The target is a DUF1667 domain-containing protein from Clostridia.

Target sequence: MNTICINCPMGCPLEITEEDGKIVVRGYTCKRGLEYGVSEYTAPVRTVTTLVRTSDGRVVPVKTSVPVPKNRMFDVLERMRGIVVPADCEIGYIAEHDTLGLGADIVVTGRPAPVQ

Starting minibinder: RKFLEKKSAEEAKKLIKKLMKKILSYEPFYFPPASIYVDKERGIVGLLAISKKSGEKIDIFFDLDFSPEAVDLLLDSQIKEIFQ

Backbone model:
Amino acid sequence: MNTICINCPMGCPLEITEEDGKIVVRGYTCKRGLEYGVSEYTAPVRTVTTLVRTSDGRVVPVKTSVPVPKNRMFDVLERMRGIVVPADCEIGYIAEHDTLGLGADIVVTGRPAPVQ
Amino acid sequence: RKFLEKKSAEEAKKLIKKLMKKILSYEPFYFPPASIYVDKERGIVGLLAISKKSGEKIDIFFDLDFSPEAVDLLLDSQIKEIFQ
Repeated sequence: MNTICINCPMGCPLEITEEDGKIVVRGYTCKRGLEYGVSEYTAPVRTVTTLVRTSDGRVVPVKTSVPVPKNRMFDVLERMRGIVVPADCEIGYIAEHDTLGLGADIVVTGRPAPVQ
Repeated sequence: RKFLEKKSAEEAKKLIKKLMKKILSYEPFYFPPASIYVDKERGIVGLLAISKKSGEKIDIFFDLDFSPEAVDLLLDSQIKEIFQ
């Protein structure tokens, strides 16, 4: 597995391999590069955020309340894209509880805005 | 009409540049290489932003037919919550 360290402007290229049952990260120049490489290899998770429509044709931002597995992020996105929220919802409104059974809610994080 | 197939590559590049500039203006975070992708079948753009403070990985998605103003609202709400 190859990735880039995200903890410095240099963006060190990382090589991640499994050797003798241990995760080996090469190419890092700092401890955070090592930690990032191990995290990406073992448990990739993502917070997913997008805009959904309100009942009056505006948009609001939503996000997952907790990170979801990376291999499920497009499933979550497709669920979000099918949601329409009340135009008068407040920040914190739970648009969907426990989306796809992943233990994450879809939560409104901002106020509606005219988008077009 | 939901998906605007006529949105040009130039318009998509402009939106991506605005997103990246706005995120960088708020917090110390950055975009790994290949952080931007386009899913033509879904009609979306994805941008991966990563917090230097927490390591949280956030995939920011928007439809190709949303205006830059709508995308700007998405960033503002998520940057204040996620990257603070």

All structures and binding effects here come from computation, and none has been measured.

The first trial is F61P+Q78L. The binder's Phe61 sits on its third strand, packing against the target's Val48, Phe74 and Leu77 and making backbone hydrogen bonds to Thr49 and Thr50. Gln78, on the binder's second helix, hydrogen-bonds to the target's Thr49 and Thr109. This variant is predicted to underperform the starting design, which stays the template, and it has no reliable pose. Proline lacks the backbone NH used in strand pairing and leucine cannot make glutamine's hydrogen bonds, so either could be responsible.

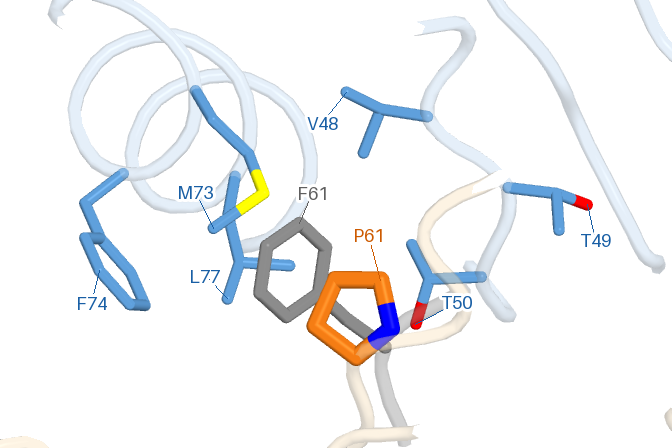
F61P with the target's Val48, Thr49, Phe74 and Leu77; in close-ups the old side chain is gray, the new one orange and target residues blue. Throughout, dashed lines are the polar contacts of just the one model drawn; the text counts only contacts that most of the models share.

Next is S67Y+L74M. The binder's loop residue Ser67 hydrogen-bonds to the backbone of the target's Val115, while its helical Leu74 rests on the target's Thr49, Thr50, Leu51 and Pro61. Predicted affinity is about level with the template, and neither substitution is kept. Tyr67 finds no lasting contact, but Met74 retains all except Pro61, suggesting that another flexible hydrophobe can serve there.

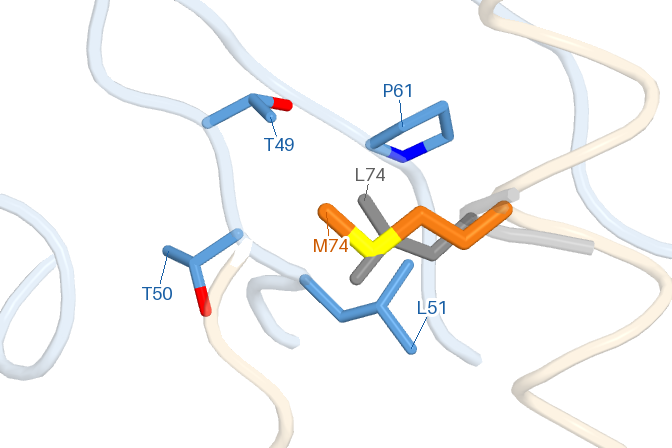
L74M beside the target's Thr49, Thr50, Leu51 and Pro61.

R42H+F61Y+D63E alters the binder's Phe61 and two charged residues. Its loop residue Arg42 lies against the target's Phe74 and forms a salt bridge with Glu78, and its Asp63 pairs with the target's Arg81. The modelled complex binds far less tightly than the template, with no dependable pose. Histidine is shorter than arginine and mostly neutral, tyrosine brings a hydroxyl to a greasy patch, and glutamate shifts a charge outward. Their effects can't be separated.

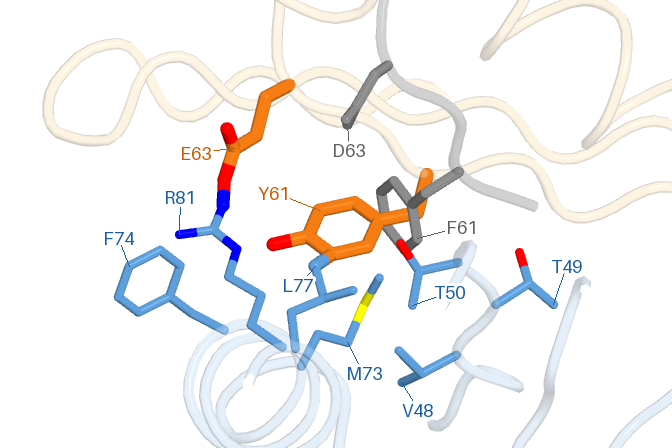
F61Y and D63E near the target's Val48, Phe74, Leu77 and Arg81.

Y30I+D63R replaces the binder's Asp63 together with Tyr30, a loop residue that hydrogen-bonds to the backbone of the target's Asn7 and Cys8. The variant is expected to underperform the template, and its placement is uncertain. Turning a salt bridge with the target's Arg81 into a meeting of positive charges is a plausible cause, though the lost tyrosine may contribute.

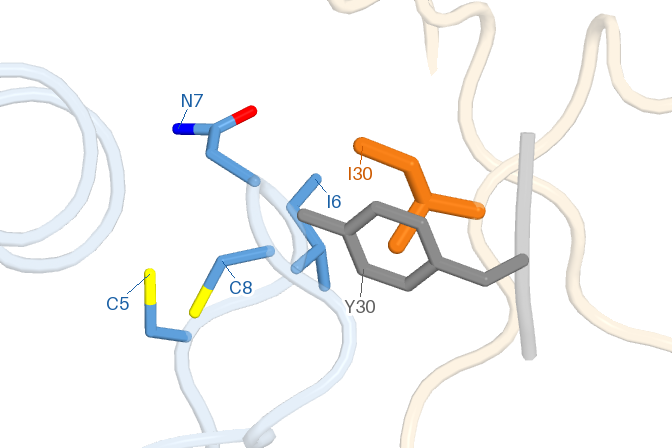
Y30I near the target's Ile6, Asn7 and Cys8, with the two binders superimposed.

Y30F+A70P+S77R removes the hydroxyl from the binder's Tyr30 and changes two residues on its second helix: Ala70, which touches the target's Val115, and Ser77, which touches the target's Pro61. The prediction is rough parity, so the template stands. Phe30 only grazes the target and Pro70 has no stable contact, while Arg77 reaches the backbone of the target's Arg111 and Pro112. Those new hydrogen bonds may offset the losses.

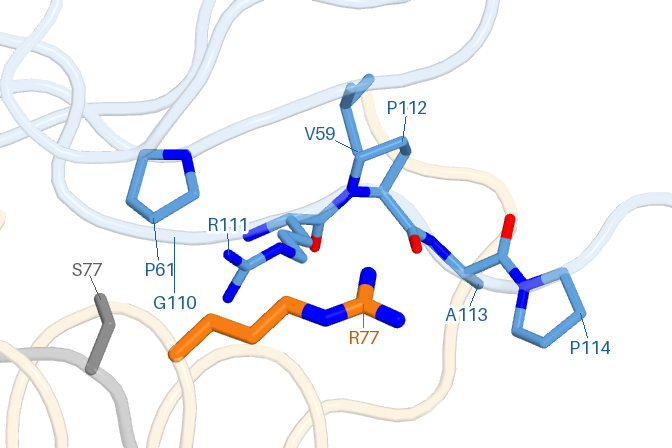
S77R with the target's Pro61, Arg111, Pro112 and Ala113.

In K53R+E56R+K57G, the binder's Lys53 starts with no regular partner, and its Glu56 hydrogen-bonds to the target's Thr47. Lys57, on the binder's third strand, packs against the target's Tyr36 and Arg46, forms a salt bridge with Glu40 and pairs with the backbone of Thr47. The complex is predicted to bind less tightly than the template, and no clear pose emerges. Glycine gives up the salt bridge and favors strands poorly, which may explain part of this.

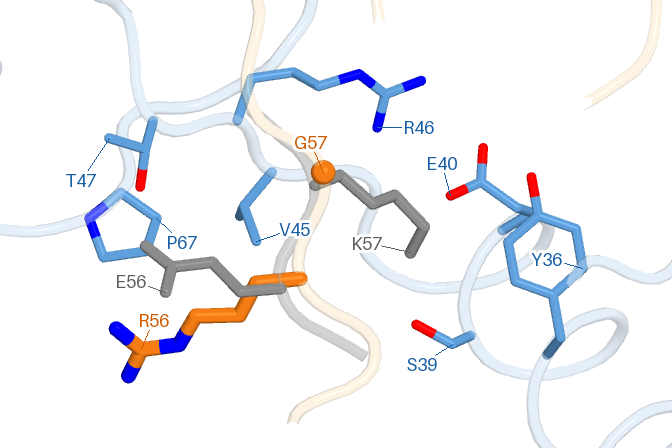
K57G and E56R near the target's Tyr36, Glu40, Arg46 and Thr47, with the binders superimposed.

F66W enlarges a binder loop residue that lies on the target's Leu51 and Val59. This variant is predicted to outperform the template by a wide margin, and becomes the new template. Trp66 itself packs only on Leu51. Elsewhere, the binder's Ile44 gains the target's Phe74, its Phe61 gains the target's Met73, and its Glu81 forms a salt bridge with the target's Lys63, although the Arg42 salt bridge drops out. The broader ring may cover Leu51 better and seat the whole binder slightly differently.

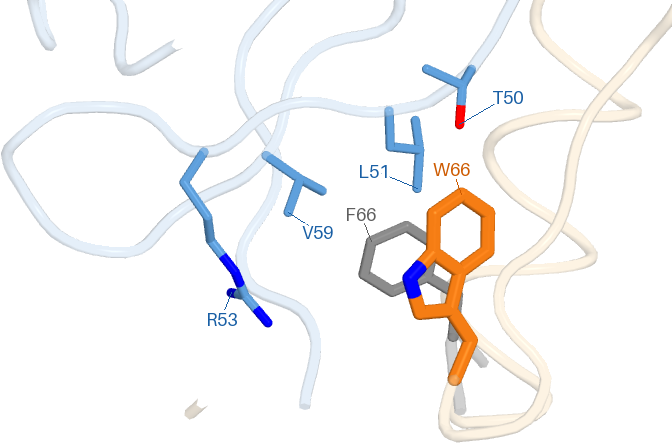
F66W among the target's Thr50, Leu51, Arg53 and Val59.

S35A removes a hydroxyl from a binder loop that has no steady target contact at this position. The computed result is a loss in affinity, so the template keeps serine. Ala35 makes no lasting contact either, and the salt bridge from the binder's Glu81 to the target's Lys63 disappears. Nothing local explains the result.

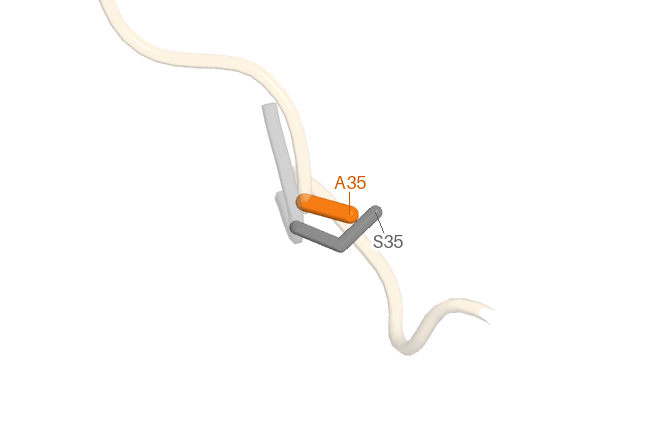
S35A, with no target residue close enough to draw.

Y30M+K57L changes the binder's Tyr30, which in this template has no consistent partner, and Lys57, which hydrogen-bonds to the target's Tyr36 and pairs with Glu40. The modelled complex binds far less tightly than the template and has no trustworthy pose. Leucine can make neither polar interaction, so I suspect position 57, but Met30 cannot be excluded.

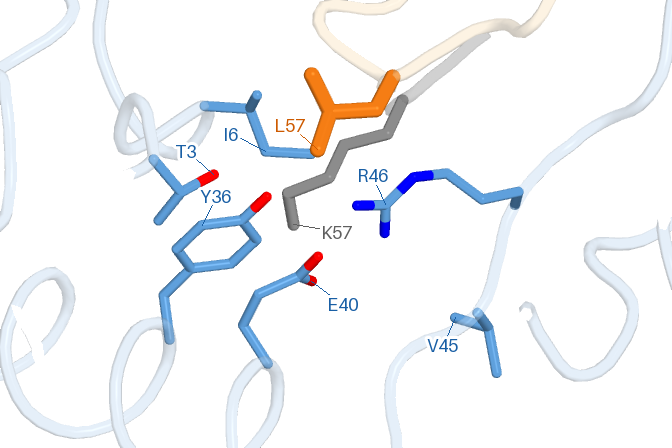
K57L near the target's Tyr36, Glu40 and Arg46.

F61M swaps out the binder ring that now touches the target's Val48, Met73, Phe74 and Leu77. It is predicted to underperform the template. Met61 keeps the backbone hydrogen bonds and most of the packing but loses the target's Met73. Since this substitution is made alone, it suggests that hydrophobicity is not enough and that the patch favors the broad, rigid phenyl ring.

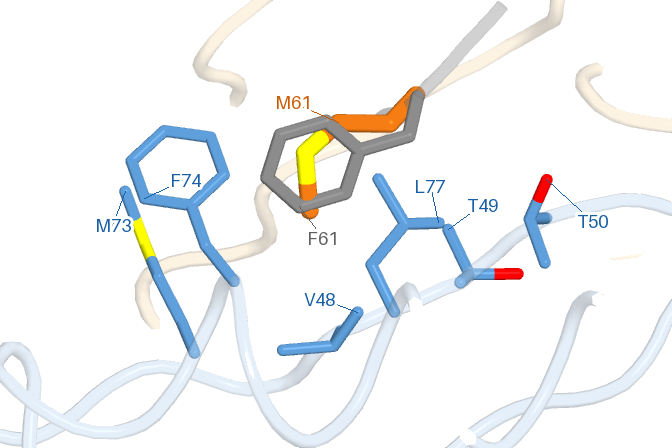
F61M against the target's Val48, Met73, Phe74 and Leu77.

E11K+K18R+A34G changes two residues on the binder's first helix and one in a loop, none in steady contact with the target. The binder shows a predicted gain in affinity, and all three enter the template. The new residues also stay off the interface, but the binder's Ser67 gains a backbone hydrogen bond with the target's Gln116, and its Glu69 packs on the target's Val115. The effect is presumably indirect and can't be assigned to one substitution.

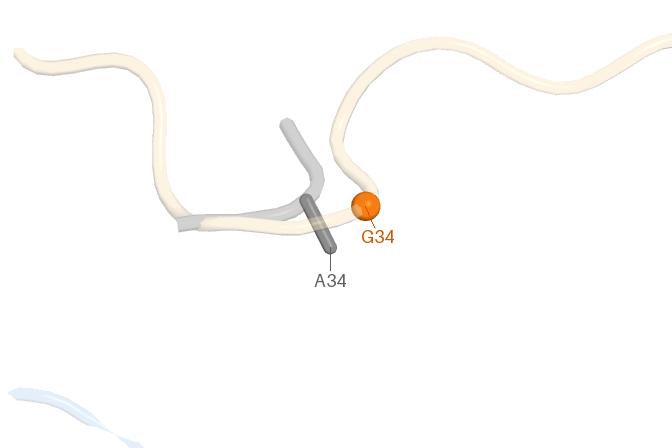
A34G, with no target residue near enough to show.

S77V puts a branched hydrophobe in place of the binder serine resting on the target's Pro61. The complex is expected to bind about as tightly as the template, which is retained. Val77 only brushes the target's Pro61 and Gly110, while the binder's neighboring Gln78 picks up Pro61 and Thr109. With arginine also tolerated earlier, this position looks permissive.

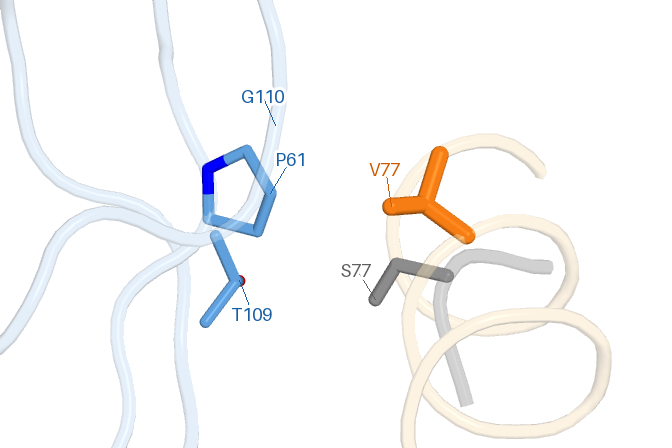
S77V beside the target's Pro61, Thr109 and Gly110.

E5N+S35A changes two binder loop residues, neither with a persistent target contact. The variant is predicted to outperform the template, and both substitutions are carried forward. Neither new residue engages the target, so the contacts offer no explanation. S35A was unfavorable alone, but it now comes with Asn5 and sits next to Gly34, so its effect may depend on context.

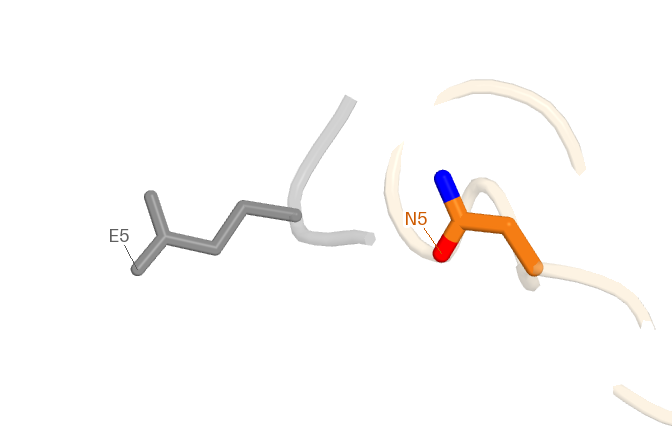
E5N with the binders superimposed and no target residue close enough to draw.

S67H replaces the binder serine that now packs against the target's Gln116 and hydrogen-bonds to its backbone. The prediction is a large loss in affinity relative to the template. His67 merely skims the target's Val115 and Gln116, and the binder's Glu69 loses Val115. Tyrosine was tolerated here in an earlier pair of substitutions, so a small side chain may matter mainly once the loop sits this snugly against the target's tail.

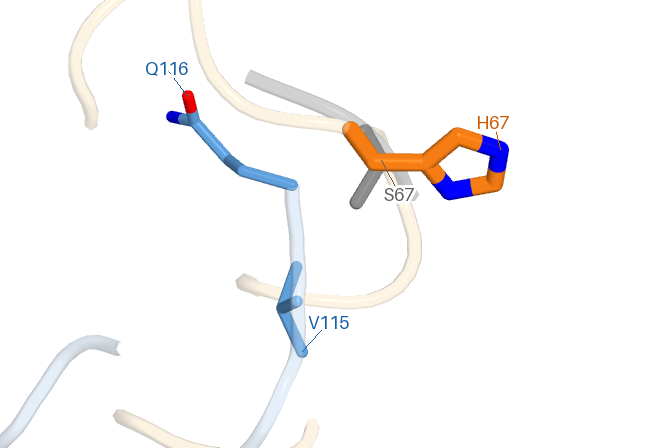
S67H next to the target's Val115 and Gln116.

Y37H+I60V+F61H changes three binder strand residues. Tyr37 lightly touches the target's Met73 and Phe74, Ile60 lies on the target's Thr49, and Phe61 covers the hydrophobic patch. The modelled complex binds less tightly than the template. His37 remains marginal and Val60 still touches Thr49. His61 keeps its backbone bonds but packs only on the target's Leu77, making this smaller, more polar ring the likeliest cause.

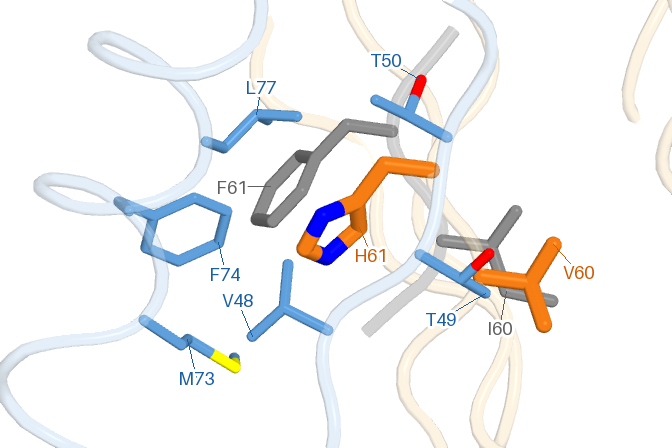
F61H and I60V with the target's Val48, Thr49, Phe74 and Leu77.

A70L enlarges a residue on the binder's second helix that just grazes the target's Leu51, Val115 and Gln116. It is predicted to underperform the template by a wide margin. Leu70 gains no stable contact, and the binder's Ser67 loses its hydrogen bonds to the target's Gln116. The compact proline was tolerated in an earlier combination, so leucine's bulk may be pushing the target's tail away.

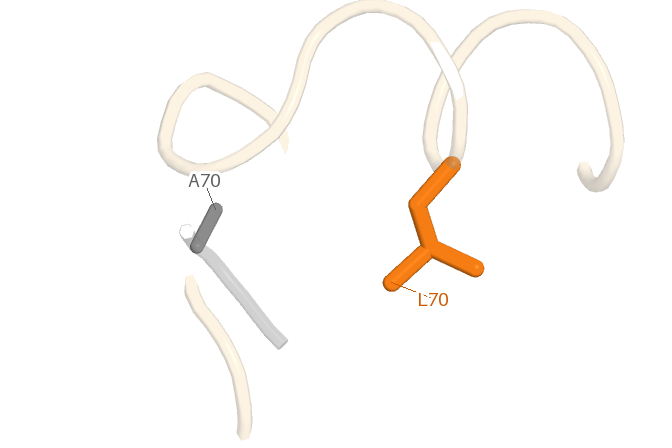
A70L with the binders superimposed and no target residue within drawing range.

The best design overall carries E5N+E11K+K18R+A34G+S35A+F66W. It has a confidently modelled interface and is predicted to bind far better than the starting design.

Final sequence: RKFLNKKSAEKAKKLIKRLMKKILSYEPFYFPPGAIYVDKERGIVGLLAISKKSGEKIDIFFDLDWSPEAVDLLLDSQIKEIFQ

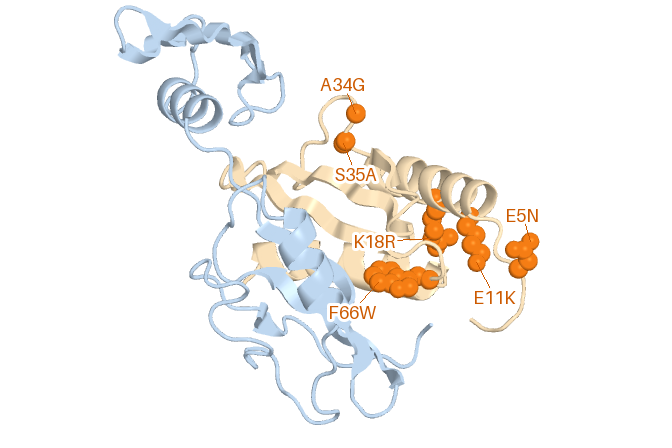
The whole final complex, with the target pale blue, the binder pale orange and side chains that differ from the start as orange spheres.

For this target, the predictions favor a binder strand, here residues 57 to 61, that pairs with the target's backbone at Thr47 and Thr49. Binder position 61 does best as phenylalanine, covering the target's Val48, Met73, Phe74 and Leu77. Tryptophan at binder position 66, over the target's Leu51, gives the clearest single improvement, with a hydrophobe at 74 packing nearby.

Around that core, the models favor keeping complementary charges: the binder's Lys57, Asp59, Asp63 and Arg42 face the target's Glu40, Arg46, Arg81 and Glu78, respectively. These pairs were never changed alone, so their individual worth is uncertain. Binder positions 67 and 70 are best left as serine and alanine beside the target's tail, while 77 allows more variety.

The predictions argue against proline or glycine in the pairing strand, polar or flexible replacements for the binder's Phe61, stripping or reversing the paired charges, and added bulk near the target's Val115 and Gln116. Substitutions away from the interface can also help, but need judging in the template that will carry them.